# Nanobody mutations against an MmcQ/YjbR family protein

The target is an MmcQ/YjbR family DNA-binding protein from Alphaproteobacteria.

Target sequence: MTPARLRKHCLSLPGADCVVQWGDDQIYKIAGKMFAATDSACTRVSFKCSDEAFHVLVESGVGEPAPYLARAKWVQVSPAAMPPEELQMRLTQAYAIVRSKLTKKLQSALPPFDGGSLL

Starting nanobody, numbered sequentially along its chain: EVQLVESGGGVVQPGGSLRLSCAASGFTLSFGFMSWVRQAPGKGPEWVSSIIGGVDLTLYADSVKGRFTISRDNSKNTLYLQMNSLRPEDTALYYCAKMGSLFSPTYDYSSQGTLVTVSS

Co-folded model of the target and the binder:
Amino acid sequence: MTPARLRKHCLSLPGADCVVQWGDDQIYKIAGKMFAATDSACTRVSFKCSDEAFHVLVESGVGEPAPYLARAKWVQVSPAAMPPEELQMRLTQAYAIVRSKLTKKLQSALPPFDGGSLL
Amino acid sequence: EVQLVESGGGVVQPGGSLRLSCAASGFTLSFGFMSWVRQAPGKGPEWVSSIIGGVDLTLYADSVKGRFTISRDNSKNTLYLQMNSLRPEDTALYYCAKMGSLFSPTYDYSSQGTLVTVSS
């Protein structure tokens, strides 16, 4: 997965944006809530997981519990740790999880997203 | 210039409560990644709690979960740690710290620390 492809995918998700925070970290958010992050060189990618995805990725050794965020079920991977299409699906699932926890008012104000089955 | 100034330490009996404050300047706390860290005499630093601004996520060490609450007041640009049901093992120098990156193990800035002593 290239940095440009990762960025393009995350920003294609309805209502997603990116900010630079905490030094040069790239923070991908939906309605002010973070769902994925990278360092500036995109050598590491962290994203929100379901409980099942967290255990699968960590137990298989594909990813590791994200520093500081493991208790919230975030996993950190190298962009090369899985096929690009799989990483894109993991990032979409991260987005879906975080979006689903927004208030109903906030969700109704966002562009439509039909990926609820990814939850 | 980033500055962190903490207060609220003191001596308290076991089971008592204290509220620590950390006033931030030089950045907007609502977007900061902030932690409370403690260091008991003769020991290394121990992470206590974090609040990740911009995403409203709070995290706690198992040793303090259910007893301590991290919070912030954005109008005062101030971070808090409410410490309840204090135990002698909570005795330490407590300081607040600002994280510089999710991908670096180090804090960019830290306060000087305020001593909390839990003893009868």
């Amino acid at each position: 997965m290239t940095p440009a492809r990762l960025r393009k995918h995350c920003l294609s998700l309805p209502g997603a944006d990116c900010v630079v925070q905490w030094g040069d970290d790239q923070i991908y958010k939906i309605a002010g809530k973070m769902f994925a992050a990278t360092d500036s060189a995109c050598t590491r990618v962290s994203f929100k997981c379901s409980d099942e995805a967290f255990h699968v990725l960590v137990e298989s050794g594909v990813g590791e519990p994200a520093p500081y965020l493991a208790r919230a079920k975030w996993v950190q991977v190298s962009p090369a740790a899985m096929p690009p299409e799989e990483l894109q699906m993991r990032l979409t699932q991260a987005y879906a999880i975080v979006r689903s926890k927004l208030t109903k008012k906030l969700q109704s104000a966002l562009p439509p997203f039909d990926g609820g089955s990814l939850l | 210039e980033v500055q962190l100034v903490e207060s609220g330490g003191g001596v308290v009996q076991p089971g008592g409560s204290l509220r620590l404050s950390c006033a931030a300047s030089g950045f907007t706390l609502s977007f900061g990644f902030m932690s409370w860290v403690r260091q008991a005499p003769g020991k290394g630093p121990e992470w206590v709690s974090s609040i990740i601004g911009g995403v409203d996520l709070t995290l706690y060490a198992d040793s303090v979960k259910g007893r301590f609450t991290i919070s912030r007041d954005n109008s005062k640009n101030t971070l808090y740690l409410q410490m309840n049901s204090l135990r002698p093992e909570d005795t330490a120098l407590y300081y607040c710290a600002k994280m510089g990156s999710l991908f670096s193990p180090t804090y960019d800035y830290s306060s000087q620390g305020t001593l909390v002593t839990v003893s009868s």

Every structure and outcome here is a computer prediction, not a laboratory measurement.

## Val55Ile + Phe103Ser

What happens when the binder's Val55 grows and its Phe103 becomes small and polar?

Result: Predicted affinity decreases sharply. In the starting design, Val55 touches target Met34, while Phe103 nestles against target Asp25, Ala37, Thr38, Asp39, Arg44, Ser46 and Gln76. The mutant cannot be placed reliably. Losing the ring is the likelier cause, though neither mutation is isolated. The starting design remains the template, the best design so far.

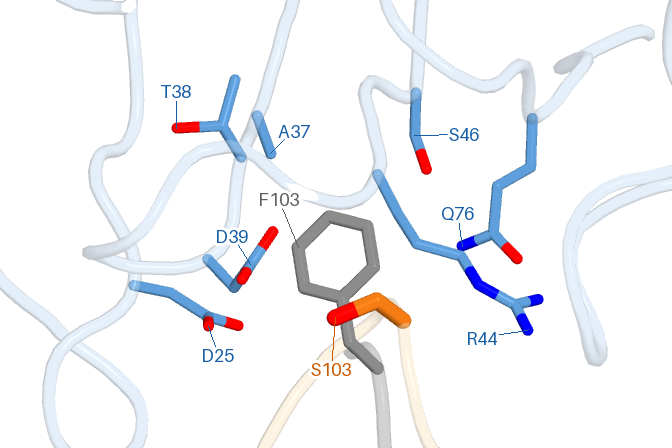
Phe103Ser, with the old side chain gray, the new one orange, and target Asp25, Ala37, Thr38, Asp39, Arg44, Ser46 and Gln76 blue. Each close-up shows one of several predicted models, with close polar atoms joined by dashes; the description keeps to bonds found in a majority of the models.

## Ile52Leu

Does moving a side-chain branch at binder position 52 matter?

Result: Ile52Leu is predicted to be tolerated, with affinity essentially unchanged. Both hydrophobic isomers rest against target Leu69. Binder Leu102 loses contact with target Met34, and binder Ser104 its backbone hydrogen bond to target Tyr68, at no evident cost. The template keeps Ile52.

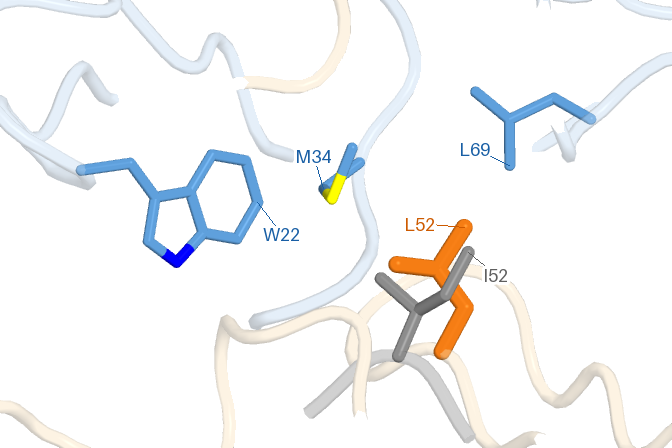
Ile52Leu beside target Trp22, Met34 and Leu69.

## Leu102Gly

What follows from removing the binder's Leu102 side chain?

Result: The modelled interaction gets much weaker. Leucine contacts target Trp22, Met34 and Leu69 and makes a backbone hydrogen bond to target Asp25. With glycine, no dependable binding arrangement emerges, probably because hydrophobic packing disappears and the loop loosens. Leu102 stays.

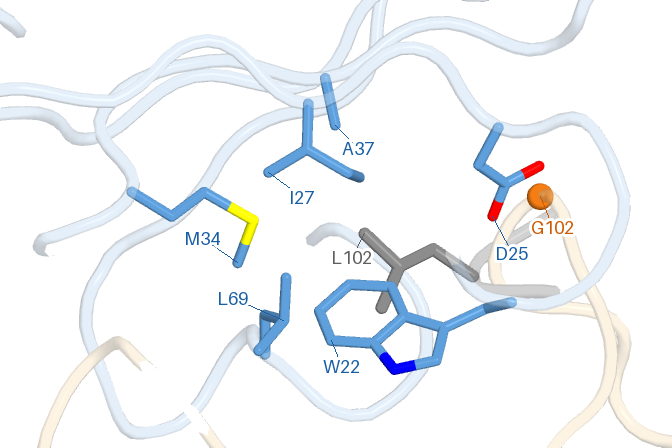
Leu102Gly overlaid on the template's pose, near target Trp22, Asp25, Met34 and Leu69.

## Gly32Ser + Ile52Leu

How does Ile52Leu fare alongside a serine at binder position 32?

Result: Predicted affinity is far higher, and this mutant becomes the template. Residue 52 shifts from target Leu69 to target Trp22, which also gains packing from binder Val55 and a backbone hydrogen bond from binder Gly53. At target Tyr68, binder Trp47 makes contact while Met99 and Ser104 let go.

Since Ile52Leu alone changes little, Ser32 appears decisive, by itself or with Leu52. Like glycine, it only grazes target Trp22, so it may act by shaping the loops.

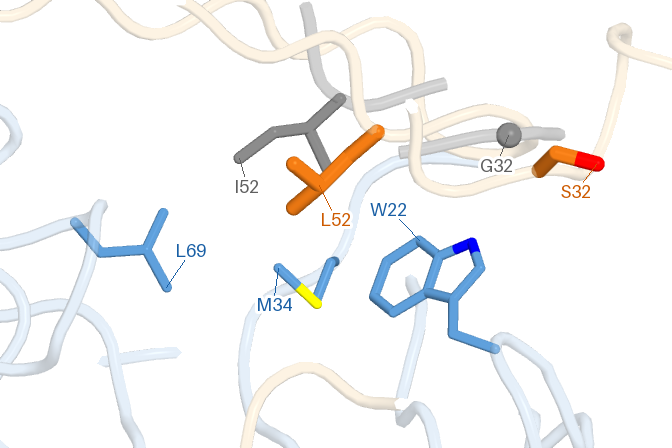
Gly32Ser + Ile52Leu with target Trp22, Met34 and Leu69.

## Leu52Tyr + Ser101Lys + Phe103Ser

What if the binder gains a ring at 52 and a charge at 101, and loses its ring at 103?

Result: The combination is predicted to be severely damaging, so the template stands. Leu52's packing against target Trp22, Ser101's hydrogen bond to target Asp25 and Phe103's broad contacts are all at stake. The mutant has no trustworthy pose, so blame cannot be apportioned.

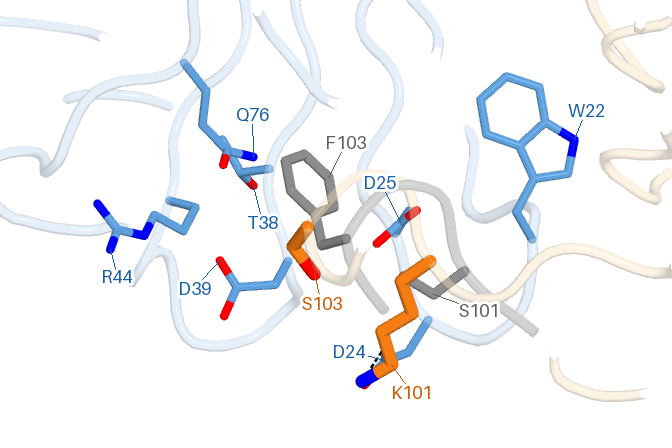
Ser101Lys and Phe103Ser near target Trp22, Asp25, Asp39 and Arg44.

## Leu57Met

How does an unbranched side chain do at binder position 57?

Result: Predicted affinity increases, and Met57 joins the template. Leucine only skims target Met34 and Leu69, whereas methionine settles against Leu69. Its length and flexibility probably help it reach this hydrophobic surface.

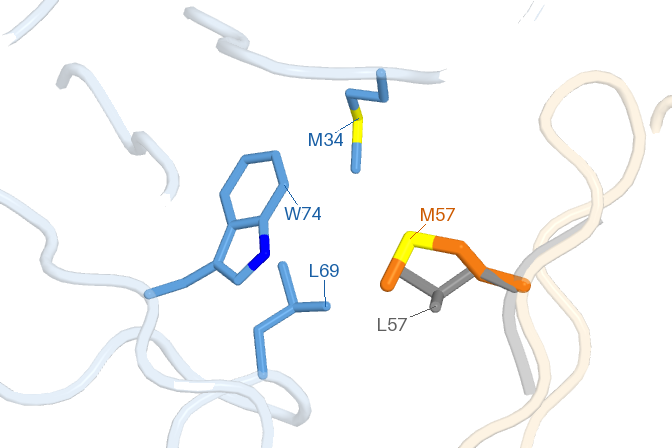
Leu57Met beside target Met34, Leu69 and Trp74.

## Phe31Asp + Leu52Ile + Gly100Lys

What comes of adding two charges to the binder and restoring Ile52?

Result: The modelled interaction gets weaker, and the template is kept. Phe31 makes a backbone hydrogen bond to target Trp22, which Asp31 scarcely reaches. Ile52 still packs against that tryptophan, and residue 100 stays at the fringe of target Trp22 and Gly23. Contacts are gained elsewhere, so the contacts give no clear explanation.

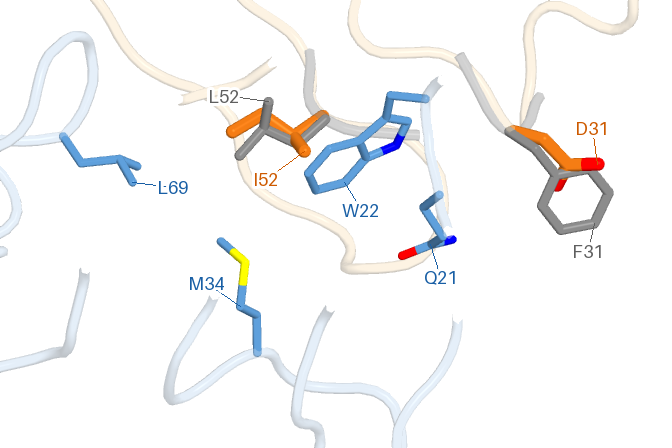
Phe31Asp and Leu52Ile with target Gln21, Trp22, Met34 and Leu69.

## Leu52Phe + Gly54Leu

What does extra bulk at binder positions 52 and 54 do?

Result: Predicted affinity is much lower, so neither mutation is retained. Phe52 reaches beyond target Trp22 to Met34 and Leu69. Residue 54 trades a backbone hydrogen bond to target Lys29 for one to target Met34. However, target Trp22 loses binder Phe33's packing and Gly53's hydrogen bond, and target Tyr68 loses binder Trp47. The bulk seems to push the binder into a less favorable position.

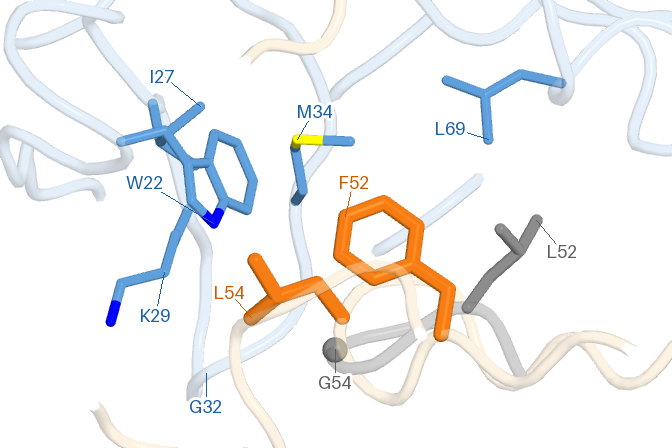
Leu52Phe + Gly54Leu near target Trp22, Lys29, Met34 and Leu69, with the template overlaid on the mutant's pose.

## Gly53Asn + Leu102Tyr

How do hydrogen-bonding side chains fare at binder positions 53 and 102?

Result: This pair is predicted to be very damaging and is set aside. Tyr102 keeps leucine's contacts and adds hydrogen bonds to target Ser46 and the target Pro67 backbone. Asn53 adds a backbone bond to target Gln21, but binder Phe103 loses one to target Arg44. Crowding or the cost of burying polar groups may outweigh the new bonds.

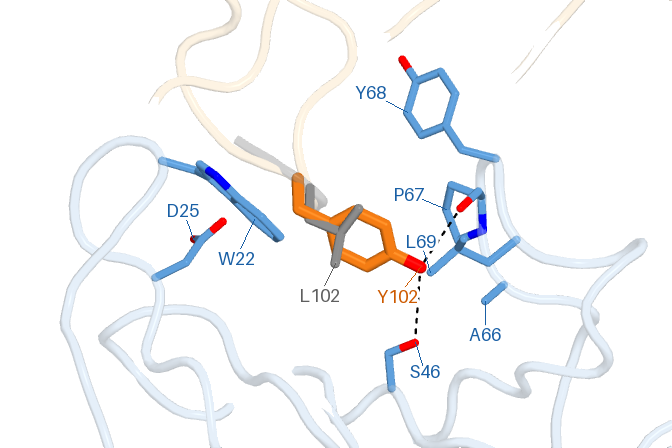
Leu102Tyr among target Trp22, Asp25, Ser46, Pro67 and Leu69.

## Phe31Thr + Leu59Val + Gly100Lys

What if binder residues 31 and 59 shrink while 100 becomes lysine?

Result: The modelled interaction gets stronger, and all three mutations enter the template. Thr31 lacks Phe31's backbone bond to target Trp22, Val59 keeps target Tyr68 but releases Leu69, and Lys100 remains peripheral. Binder Met57 now reaches target Trp74, which may help, but no single mutation can be credited.

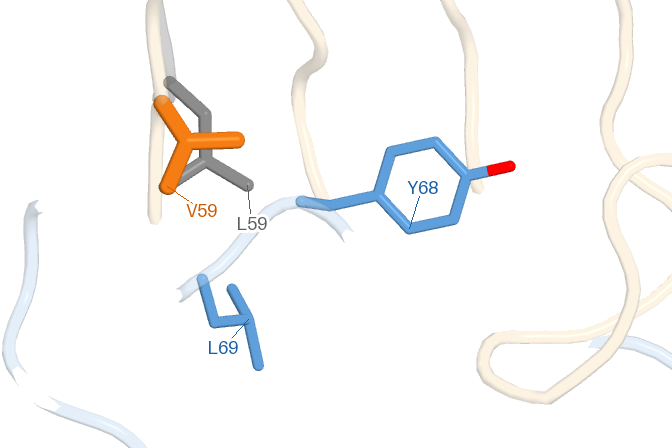
Leu59Val beside target Tyr68 and Leu69.

## Ser32Arg + Ser101Pro + Leu102Phe

How does the binder respond to two larger side chains and a proline?

Result: Predicted affinity decreases steeply, and the template is unchanged. No reliable complex emerges. Proline lacks the hydroxyl that Ser101 offers target Asp25, while Arg32 and Phe102 might crowd target Trp22. Any of these could contribute.

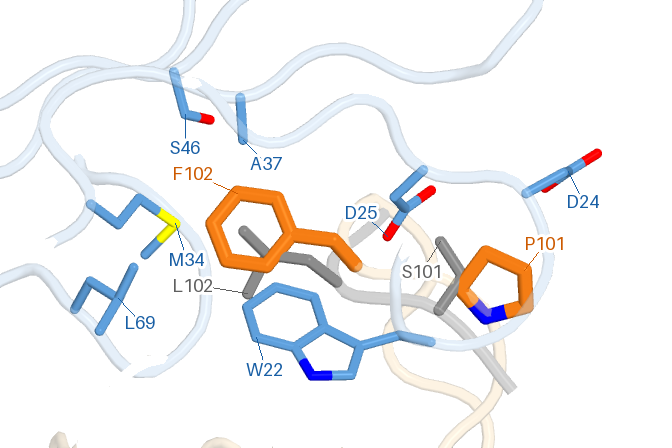
Ser101Pro and Leu102Phe near target Trp22, Asp25, Met34 and Leu69.

## Leu52Phe + Ser101Glu + Leu102Val

What does an acid at binder position 101 do alongside two hydrophobic swaps?

Result: The modelled interaction gets far weaker, so the template stays. Glu101 forms a salt bridge with target Arg44, but replaces the hydrogen bond to target Asp25 with a nearby like charge, a plausible source of repulsion. Target Leu69 gains Phe52 and loses residue 102, and binder Phe103 leaves target Ser46.

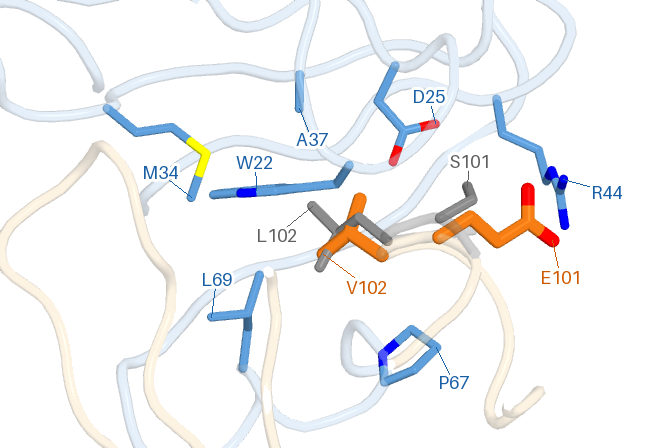
Ser101Glu and Leu102Val with target Trp22, Asp25, Arg44 and Leu69.

## Val59Ile + Lys100Asn

What happens when binder residue 59 grows and 100 loses its charge?

Result: Predicted affinity is lower, and Val59 and Lys100 remain. Ile59 touches target Leu69 as well as Tyr68, while Asn100, like lysine, only brushes target Trp22 and Gly23. These contacts do not explain the decline.

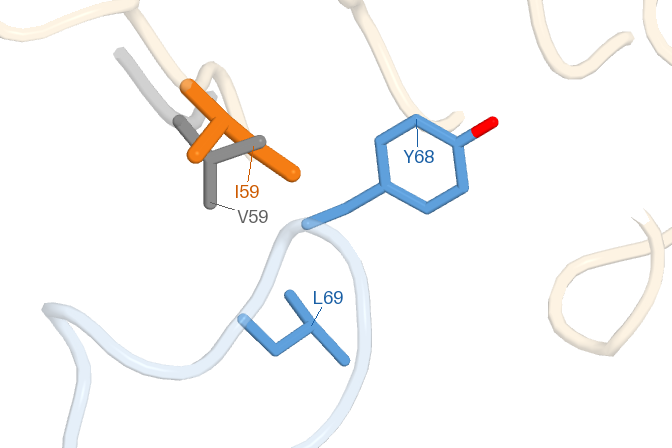
Val59Ile beside target Tyr68 and Leu69.

## Thr31Asn + Phe33Val + Phe103Leu

How do aliphatic replacements for two binder rings fare, together with Asn31?

Result: The trio is predicted to be highly damaging and is dropped. Val33 keeps target Trp22 but loses Tyr68. Leu103 no longer packs against target Arg44, Ser46 or Gln76, and its backbone bond moves from Arg44 to Gln76. Residue 31 stays marginal, so the missing rings are the likelier cause.

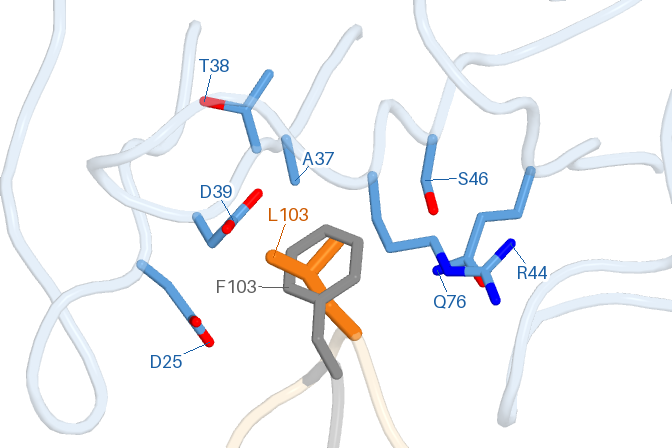
Phe103Leu among target Asp25, Ala37, Thr38, Asp39, Arg44, Ser46 and Gln76.

## Phe33Met

What does methionine do in place of the binder's Phe33?

Result: Predicted affinity decreases, so Phe33 stays. The ring spans target Trp22 and Tyr68, whereas methionine reaches only Trp22. Binder Ser101 also loses its hydrogen bond to target Asp25. Although binder Tyr107 picks up target Tyr68, a ring at 33 seems better suited to these two aromatic partners.

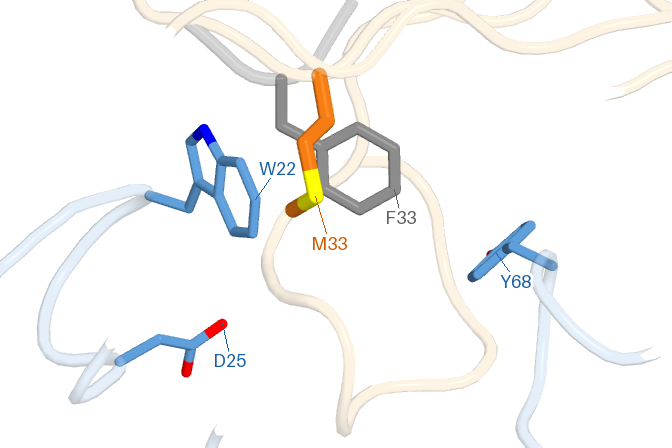
Phe33Met with target Trp22, Asp25 and Tyr68.

## Phe33Leu + Leu102Ile

What is the effect of two conservative hydrophobic swaps in the binder?

Result: Predicted affinity is far lower, and the template holds. Leu33 loses target Tyr68, and binder Met57 loses target Trp74. Ile102 keeps leucine's contacts with target Trp22, Asp25 and Leu69. This again suggests a need for Phe33, though isoleucine's branching may also cost something.

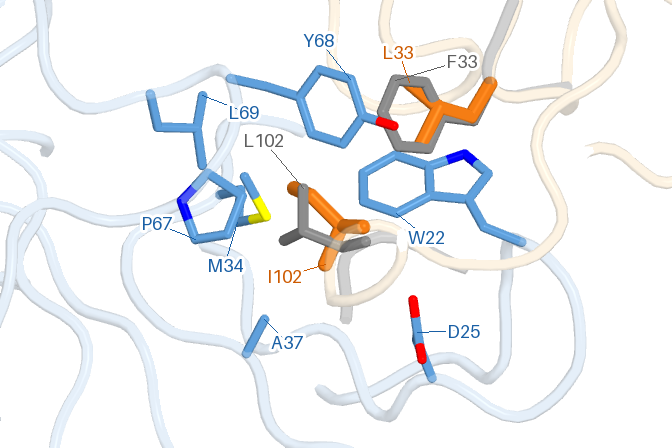
Phe33Leu + Leu102Ile near target Trp22, Asp25, Tyr68 and Leu69.

## Phe33Ile + Gly53Tyr

What if the binder loses a ring at 33 and gains one at 53?

Result: The modelled interaction gets much weaker, and neither mutation is kept. Ile33 misses target Tyr68, Tyr53 retains the backbone bond to target Trp22 but not Gln21, and binder Ser101 loses its bond to target Asp25. Either mutation could be responsible.

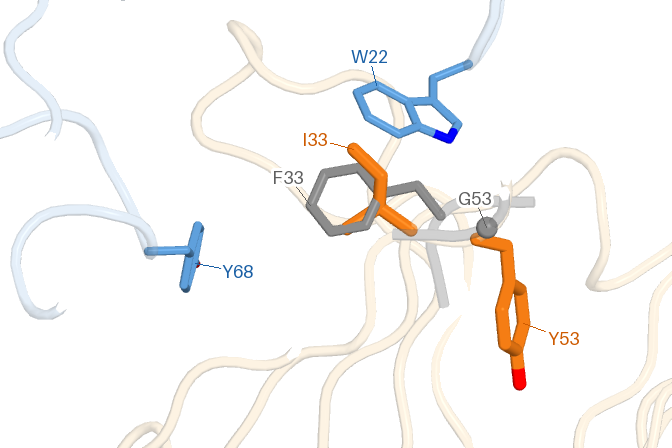
Phe33Ile + Gly53Tyr beside target Trp22 and Tyr68.

## What this target wants from a binder

The best design carries Phe31Thr + Gly32Ser + Ile52Leu + Leu57Met + Leu59Val + Gly100Lys, and its predicted affinity is far higher than the starting design's.

Final sequence: EVQLVESGGGVVQPGGSLRLSCAASGFTLSTSFMSWVRQAPGKGPEWVSSILGGVDMTVYADSVKGRFTISRDNSKNTLYLQMNSLRPEDTALYYCAKMKSLFSPTYDYSSQGTLVTVSS

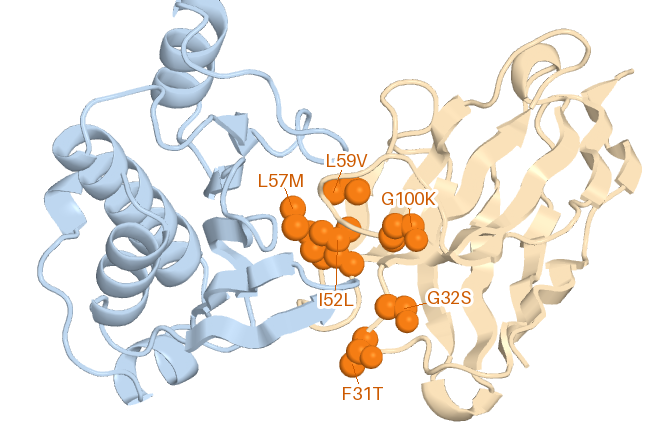
The final complex, with the target pale blue, the binder pale orange and side chains that differ from the start as orange spheres.

The predictions favor well-fitted hydrophobic packing around target Trp22, Tyr68 and Leu69. On the binder, that means an aromatic Phe33 spanning the two rings, leucine at 102, Leu52 paired with a small Ser32, and a flexible Met57. They also favor keeping Phe103 for its broad contact and a small, neutral hydrogen-bond donor, Ser101, facing target Asp25.

They disfavor removing the Phe33 ring or the Leu102 side chain. Judging only from combined mutations, it also seems best to avoid shrinking binder residue 103, charging 101 or adding bulk at 52 to 54. Extra contacts alone do not ensure higher predicted affinity.